Engineer: The target is the DNA-binding protein RdgB: MADERVPELVTDLEDQMAACLLSELPIERKKALALSKKVARHITDNWGGQLIYIPKNHLGQLSERDMQVYRDFDGRNHAALAKKYHLTVQQIYKIVKEVGRRERAKSQGDLFGDAADKPK

The starting minibinder is: SPEDESLLKEIMKILFRVFIRLFTKLVKRYAEENGDEEKAEELLEKMIEAMEEVVEEAEEEDEDEDEEEEIMKLADAFLKVLRFVMKLLRKQ

Modelled complex:
């Protein structure tokens, strides 16, 4: 498979959306096609040339917010945490995964002289 | 109107289903290229859960918003999850 075929898959998405809408709903063909094209175009416009710039924290540092999210996490409450902290579910997933990995590495790293925690 | 709300809900369900099919195709290609079907399945499950939670939150925010605005919120959620998946695929 070629490495990044997102535009090709999005082209299929437009056709798939239109076909499903027309077969499952009493919707006008013109409306179904327009909606499908609009959604697909929104995705391609924002994927290919308008990717957001995301500032990143230093990989070896954890924010106090991220630590609190991690302490509140019970294994299944991603959406509740997203709502509580005004973050997306993806952000919560990333925080829990990264903090968990860092905390395990910190326990191992103390034996190898890793950097100490840096609380604020 | 109730009829517009019912049609909107059906449109959202259909679009959600199509988005999940796309995720499934991407994750299956990942598994084929890397030979790690178990992790691919775990990734797919987490992506579906993330999409379901975003949709559930939108339903909680009341359905007074425009039909088009609700549909575009779903498209935005799909775009964010898709970008996350593509970043994971590039790191392999």
């Amino acid at each position: 498979m070629a490495d990044e075929r997102v535009p090709e898959l999005v082209t299929d998405l437009e056709d798939q959306m239109a076909a499903c809408l027309l077969s499952e709903l009493p919707i006008e063909r013109k409306k179904a096609l327009a909606l499908s094209k609009k959604v697909a175009r929104h995705i391609t416009d924002n994927w290919g040339g308008q990717l957001i710039y995301i500032p990143k924290n230093h990989l070896g540092q954890l924010s106090e917010r991220d630590m609190q999210v991690y302490r509140d996490f019970d294994g299944r409450n991603h959406a509740a945490l997203a709502k509580k902290y005004h973050l997306t579910v993806q952000q919560i997933y990333k925080i829990v995964k990264e903090v968990g990995r860092r905390e395990r590495a910190k326990s191992q790293g103390d034996l190898f002289g890793d950097a100490a925690d840096k609380p604020k | 109107s109730p009829e517009d709300e019912s049609l909107l809900k059906e449109i959202m369900k259909i679009l959600f289903r199509v988005f999940i099919r796309l995720f499934t195709k991407l994750v299956k290609r990942y598994a084929e290229e890397n030979g790690d079907e178990e992790k691919a399945e775990e990734l797919l499950e987490k992506m579906i859960e993330a999409m379901e939670e975003v949709v559930e939150e939108a339903e909680e925010e009341d359905e007074d918003e425009d039909e088009e605005e609700e549909i575009m919120k779903l498209a935005d959620a799909f775009l964010k999850v898709l970008r996350f998946v593509m970043k994971l695929l590039r790191k392999q």

Analyst: All structures and effects on binding here are computed, based on how a structure prediction model judges the interface, and none is measured.

Engineer: What does changing the binder's valine 18 to threonine do?

Analyst: It is predicted to destabilize the complex. Val18, on the binder's first helix, sits against the target's Leu13, Gln16, Met17 and Cys20, whereas the threonine design has no reliable placement. Threonine has a similar shape but trades a methyl for a hydroxyl, which probably suits this largely nonpolar patch poorly.

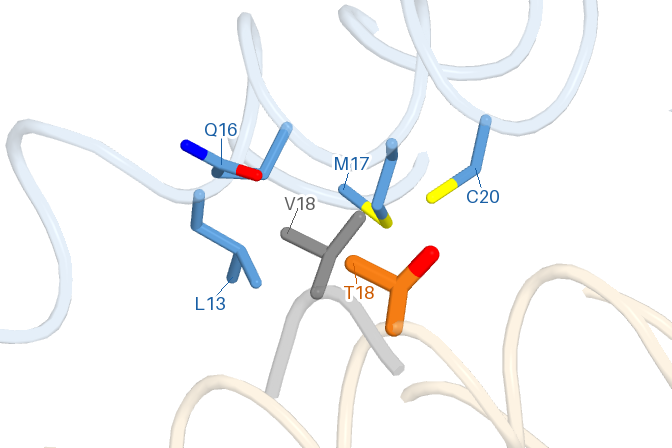
Valine 18 to threonine beside the target's Leu13, Gln16, Met17 and Cys20, with the old side chain gray, the new one orange and target residues blue. Each close-up shows one of several predicted models, with close polar atoms joined by dashes; the text goes by what most predictions agree on, which may be fewer bonds.

Engineer: And valine 18 to threonine with phenylalanine 78 to leucine and leucine 79 to isoleucine?

Analyst: Affinity is expected to fall. In the parent, the best design so far, Phe78 and Leu79 on the third helix touch the target's Ile43, and Leu79 also reaches Asn46 and Trp47. This design's position is uncertain, and since Thr18 is unfavorable alone, the other substitutions cannot be judged.

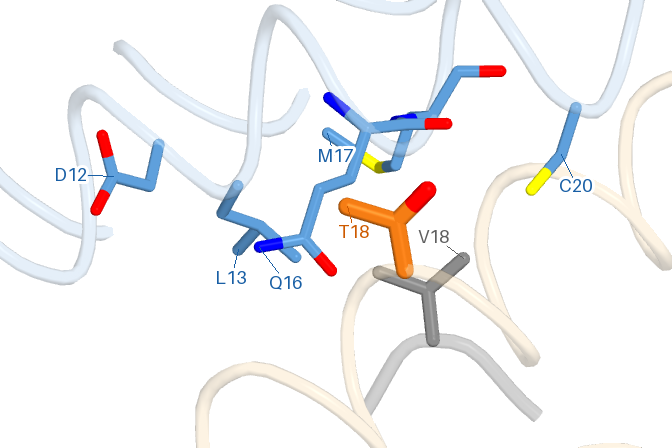
Valine 18 to threonine, overlaid on the parent's pose near the target's Leu13, Gln16, Met17 and Cys20.

Engineer: What about valine 18 to alanine, valine 81 to leucine and arginine 83 to lysine?

Analyst: The set is predicted to destabilize the complex. The parent's Arg83 lies against the target's Trp47 and Ile52, while Val81 has no consistent contact. No dependable pose emerges. Alanine may underfill Val18's site, but its effect is not isolated.

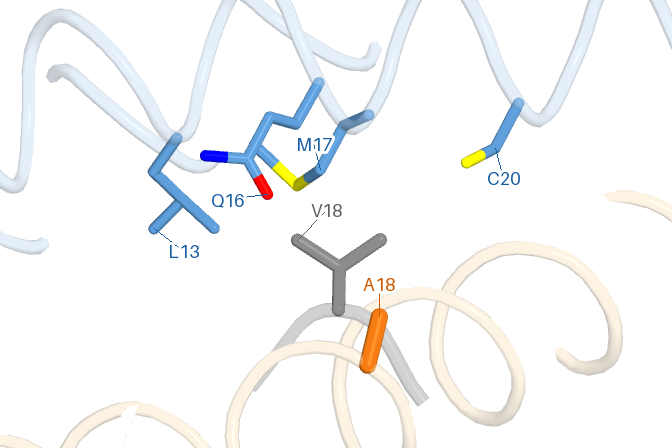
Valine 18 to alanine, overlaid on the parent's pose near the target's Leu13, Gln16, Met17 and Cys20.

Engineer: What happens with methionine 86 to arginine?

Analyst: Predicted affinity is essentially unchanged, so the parent stays. Met86, on the third helix, touches the target's Val6 and Trp47. In a shifted pose, arginine keeps Trp47, loses Val6 and hydrogen bonds to Gln50, perhaps an even trade.

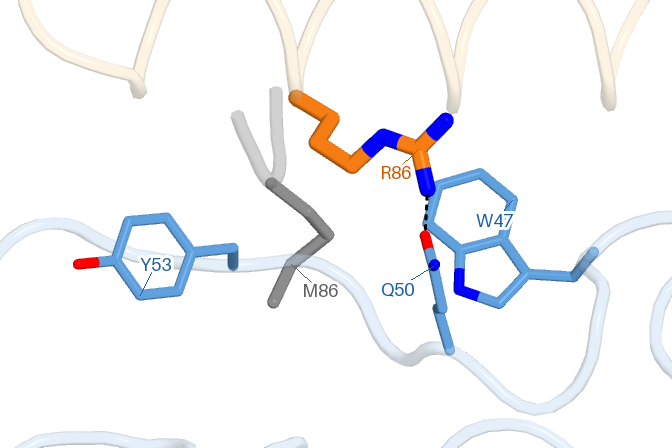
Methionine 86 to arginine near the target's Trp47, Gln50 and Tyr53, with the old binder overlaid on the new pose.

Engineer: How about leucine 22 to phenylalanine, arginine 29 to methionine and arginine 83 to lysine?

Analyst: Together they are predicted to stabilize the complex, and this becomes the parent. Leu22 touches the target's Leu9, while the larger Phe22 also reaches Leu13, plausibly filling that hydrophobic surface better. Met29 grazes Arg5 and Leu9, where arginine has no regular partner. Lys83 keeps Trp47, loses Ile52 and hydrogen bonds to Asn46's backbone. The pose moves, and the binder's Lys25 gains a salt bridge to the target's Asp12. No single substitution can take the credit.

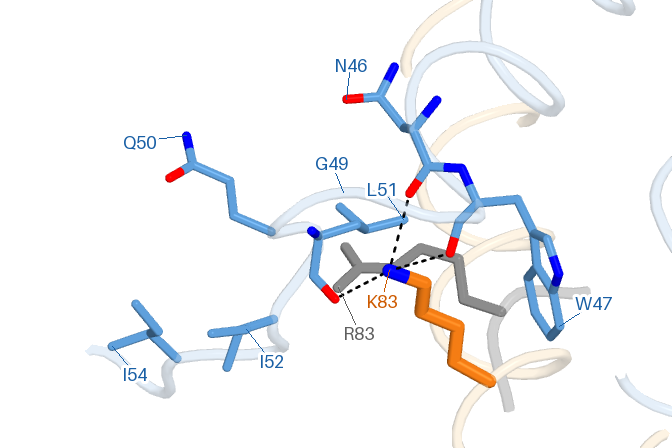
Arginine 83 to lysine near the target's Asn46, Trp47 and Ile52.

Engineer: And methionine 86 to arginine on this parent?

Analyst: Here it is expected to enhance affinity, and it carries forward. Met86 touches the target's Asp3, Val6 and Trp47. Arginine gives up Val6, keeps the others and hydrogen bonds to Trp47's backbone. As the binder shifts, its Leu26 gains the target's Ala2 and Val6, and its Glu33 gains Met1. Arginine's value apparently depends on the surrounding residues and pose.

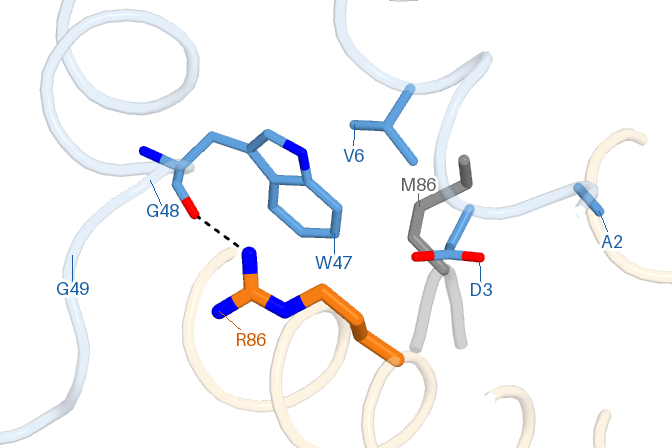
Methionine 86 to arginine near the target's Asp3, Val6 and Trp47.

Engineer: What of valine 18 to threonine, lysine 28 to glutamine and aspartate 76 to serine?

Analyst: A large drop in affinity is expected. The parent's Val18 meets the target's Gln16, Met17 and Cys20, its Asp76 hydrogen bonds to His42, and its Lys28 has no lasting contact. The new design cannot be placed reliably. Thr18 is a plausible contributor, though the others may matter too.

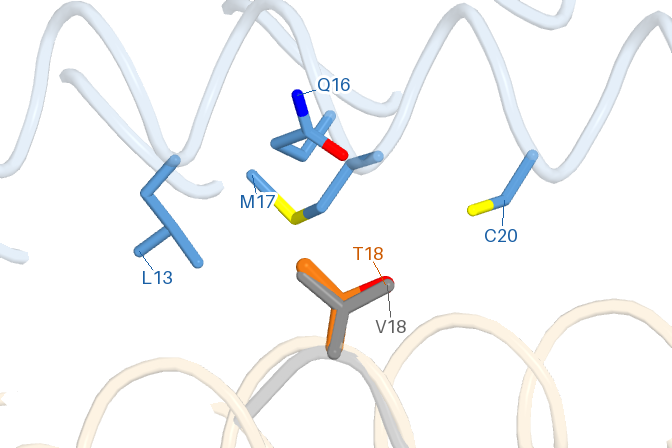
Valine 18 to threonine, overlaid on the parent's pose near the target's Leu13, Gln16, Met17 and Cys20.

Engineer: What about lysine 28 to glutamine, alanine 75 to valine and arginine 90 to leucine?

Analyst: This design is predicted to stabilize the complex and becomes the parent. On the third helix, Ala75 touches the target's Val39, and valine extends to His42, possibly filling spare room. Position 28 remains without steady contact, while Leu90 gives up arginine's contact with Met1 and salt bridge to Asp3. The pose adjusts, bringing the binder's Phe19 and Phe22 against the target's Ile43. Better packing may outweigh the lost bridge, but the gain belongs to the set.

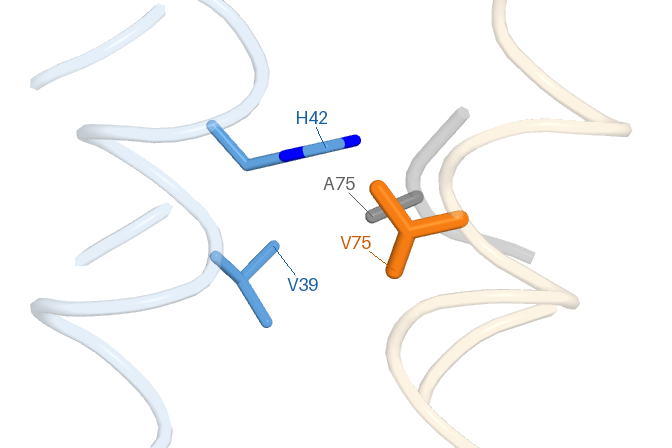
Alanine 75 to valine beside the target's Val39 and His42.

Engineer: And arginine 17 to leucine, phenylalanine 22 to tryptophan and tyrosine 30 to phenylalanine?

Analyst: These are predicted to destabilize the complex greatly. Leu17 loses arginine's salt bridge to the target's Glu24. Phe30 lacks the hydroxyl for tyrosine's hydrogen bond to Asp3, though it gains Trp47. Trp22 keeps phenylalanine's contacts with Leu9, Val10, Leu13 and Ile43 and adds a hydrogen bond to Leu9's backbone, but the pose shifts and the binder's Lys25 loses Asp12. The lost polar pairings may explain the decline, as may tryptophan's bulk.

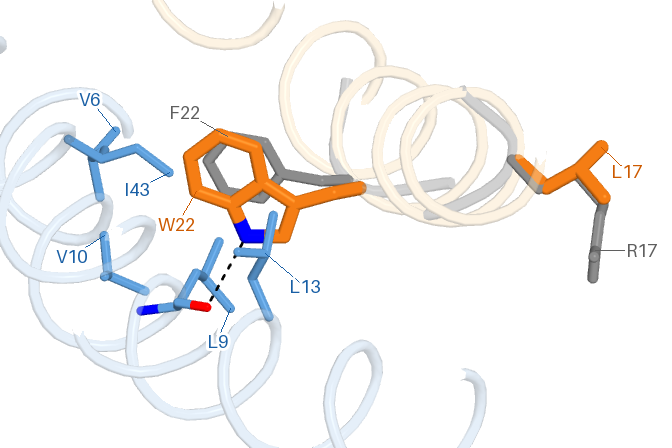
Phenylalanine 22 to tryptophan, in the design with arginine 17 to leucine, near the target's Leu9, Val10, Leu13 and Ile43, with the old binder overlaid on the new pose.

Engineer: What does aspartate 66 to serine do?

Analyst: Expected affinity stays about level, and the parent is retained. Neither residue at this binder loop position engages the target consistently, which probably explains the tolerance, although Phe22 loses the target's Ile43.

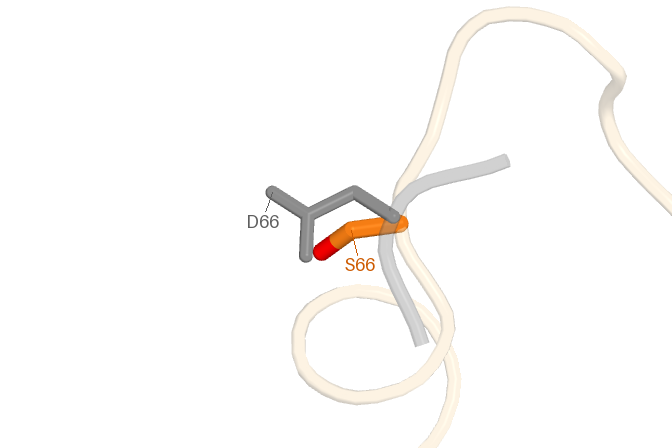
Aspartate 66 to serine, with no target residue close enough to draw.

Engineer: How about glutamate 10 to arginine, valine 18 to threonine and aspartate 76 to serine?

Analyst: That combination is expected to reduce affinity. Arg10 preserves glutamate's contact with the target's Leu25, and Ser76 hydrogen bonds to His42, which Asp76 only brushes in this parent. However, Thr18 holds Met17 while losing Leu13 and Gln16, and the binder's Lys25 again loses Asp12. Those losses may outweigh the new bond.

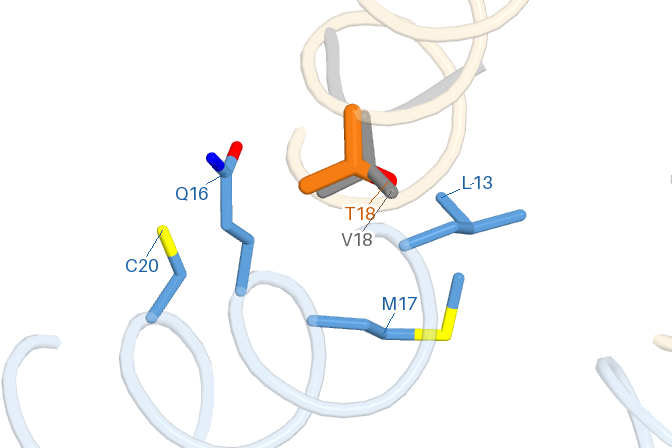
Valine 18 to threonine near the target's Leu13, Gln16, Met17 and Cys20.

Engineer: And arginine 21 to asparagine?

Analyst: It is predicted to leave stability much the same, and is not kept. Arg21, on the first helix, rests against the target's Gln16, while asparagine hydrogen bonds to it. Either polar side chain seems adequate.

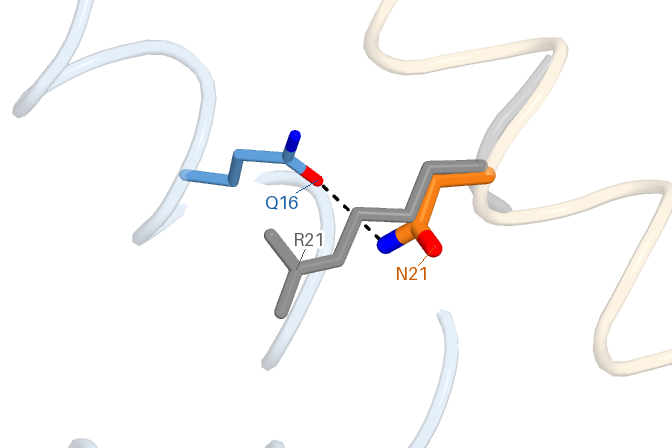
Arginine 21 to asparagine beside the target's Gln16, with the old binder overlaid on the new pose.

Engineer: What about glutamate 33 to valine, glutamate 67 to tryptophan and methionine 72 to glutamine?

Analyst: The prediction is a strongly destabilized complex. Glu33 touches the target's Met1 and Ala2 and hydrogen bonds to Ala2's backbone, whereas Val33, in an altered pose, only skims His58 and Leu59. Trp67 touches Lys31 but cannot form glutamate's salt bridge. Gln72 hydrogen bonds to His42 but loses methionine's packing with Lys38 and Val39. Any of these losses could contribute.

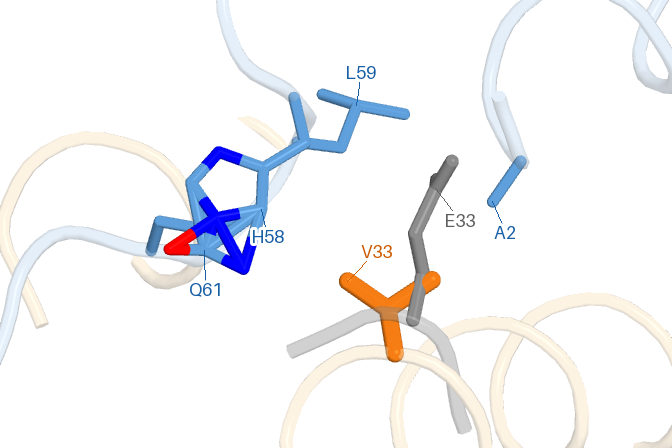
Glutamate 33 to valine near the target's Ala2, His58 and Leu59, with the old binder overlaid on the new pose.

Engineer: And valine 18 to threonine, glutamate 68 to methionine and leucine 82 to asparagine?

Analyst: Affinity is expected to fall sharply. Besides Val18's packing, the parent has Glu68 salt bridged to the target's Lys38 and Leu82 against Trp47. The new contacts cannot be read with confidence, but removing that charge and making hydrophobic positions polar plausibly both hurt.

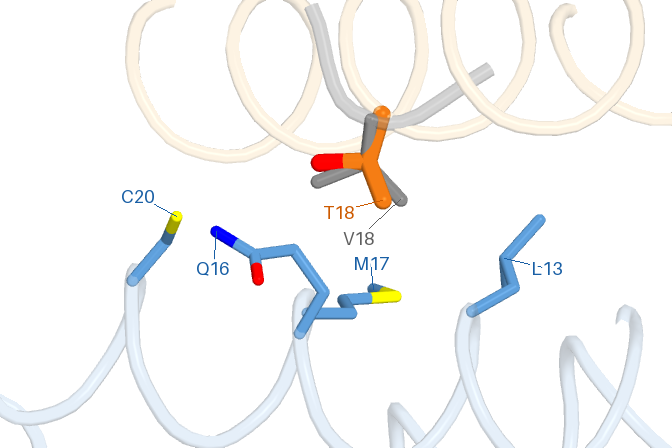
Valine 18 to threonine, overlaid on the parent's pose near the target's Leu13, Gln16, Met17 and Cys20.

Engineer: What of valine 18 to threonine, leucine 26 to methionine and alanine 58 to phenylalanine?

Analyst: They are predicted to destabilize the complex substantially. Thr18 keeps the target's Gln16 and Met17 but loses Leu13. Leu26 sits against Leu9 and Trp47, whereas Met26 merely grazes Leu9. Position 58, on the second helix, has no steady contact either way. The binder shifts, and its Glu33 gains a salt bridge to the target's Arg5, which apparently cannot offset the thinner packing.

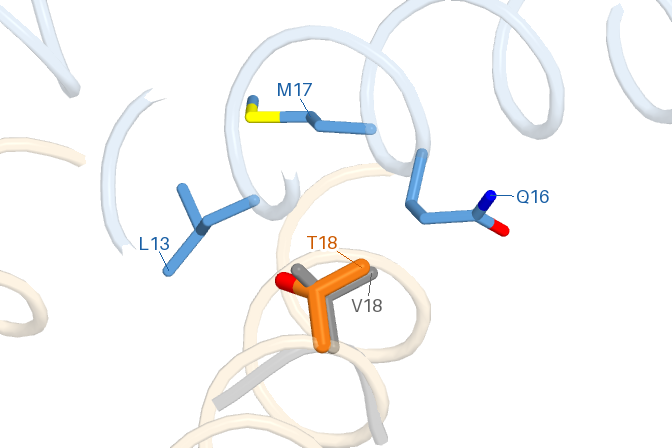
Valine 18 to threonine near the target's Leu13, Gln16 and Met17, with the old binder overlaid on the new pose.

Engineer: What does leucine 79 to tyrosine do?

Analyst: It is expected to reduce affinity greatly. Leu79 lies against the target's Ile43, and the tyrosine design has no trustworthy pose. The bulky ring and its hydroxyl probably fit poorly here.

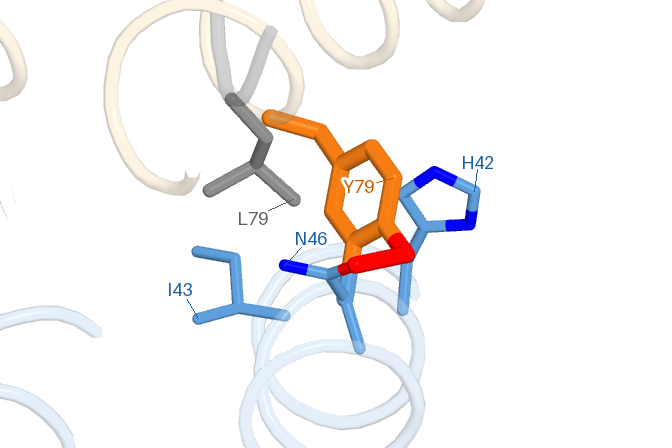
Leucine 79 to tyrosine near the target's His42, Ile43 and Asn46.

Engineer: And phenylalanine 22 to valine?

Analyst: Strong destabilization is predicted. Phe22 spans the target's Leu9, Val10, Leu13 and Ile43, while valine reaches only Leu13. The pose shifts, and the binder's Phe19 loses the target's Val39 and Ile43. Valine seems too small to support this hydrophobic cluster.

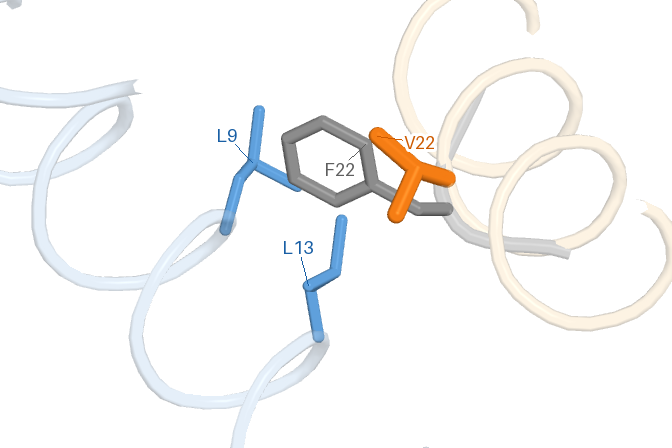
Phenylalanine 22 to valine near the target's Leu9 and Leu13, with the old binder overlaid on the new pose.

Engineer: Which design comes out best overall?

Analyst: The current parent, which carries Phe22, Gln28, Met29, Val75, Lys83, Arg86 and Leu90. It has a confidently modelled interface and far higher predicted affinity than the start. Its sequence is: SPEDESLLKEIMKILFRVFIRFFTKLVQMYAEENGDEEKAEELLEKMIEAMEEVVEEAEEEDEDEDEEEEIMKLVDAFLKVLKFVRKLLLKQ

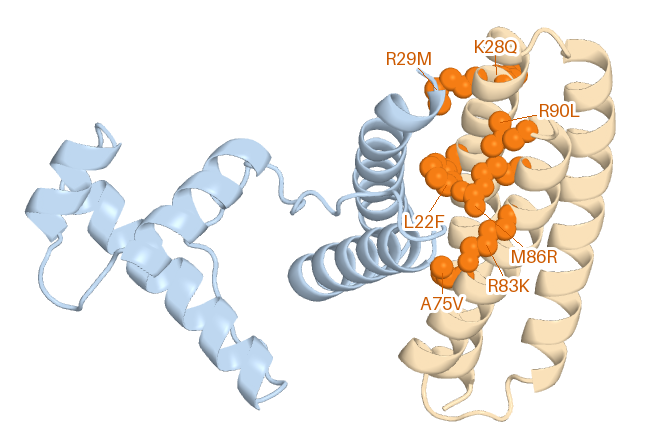
The whole final complex, with the target pale blue, the binder pale orange and side chains that differ from the start as orange spheres.

Engineer: So what does this target want from a binder?

Analyst: The predictions favor well-fitted hydrophobic side chains on the binder's first and third helices. Single substitutions give the clearest evidence: nonpolar Val18 against the target's Leu13 and Met17, aromatic Phe22 spanning Leu9 to Ile43, and aliphatic Leu79 against Ile43. Arg86 beside the target's Trp47 is favored once Phe22, Met29 and Lys83 are present.

With less direct support, the predictions favor packing the binder's Ile14 against the target's Leu21 and Leu25, Phe19, Met72 and Val75 against Val39, and Leu26 and Leu82 against Trp47. They also favor keeping the salt bridges from the binder's Arg17, Lys25, Glu67 and Glu68 to the target's Glu24, Asp12, Lys31 and Lys38 respectively, and the hydrogen bonds from the binder's Tyr30, Glu33 and Lys83.

Binder positions 21 and 66 tolerate the polar replacements tried. The predictions argue against threonine at 18, shrinking 22 to valine, enlarging 79 to tyrosine, and combinations that strip away those polar pairings.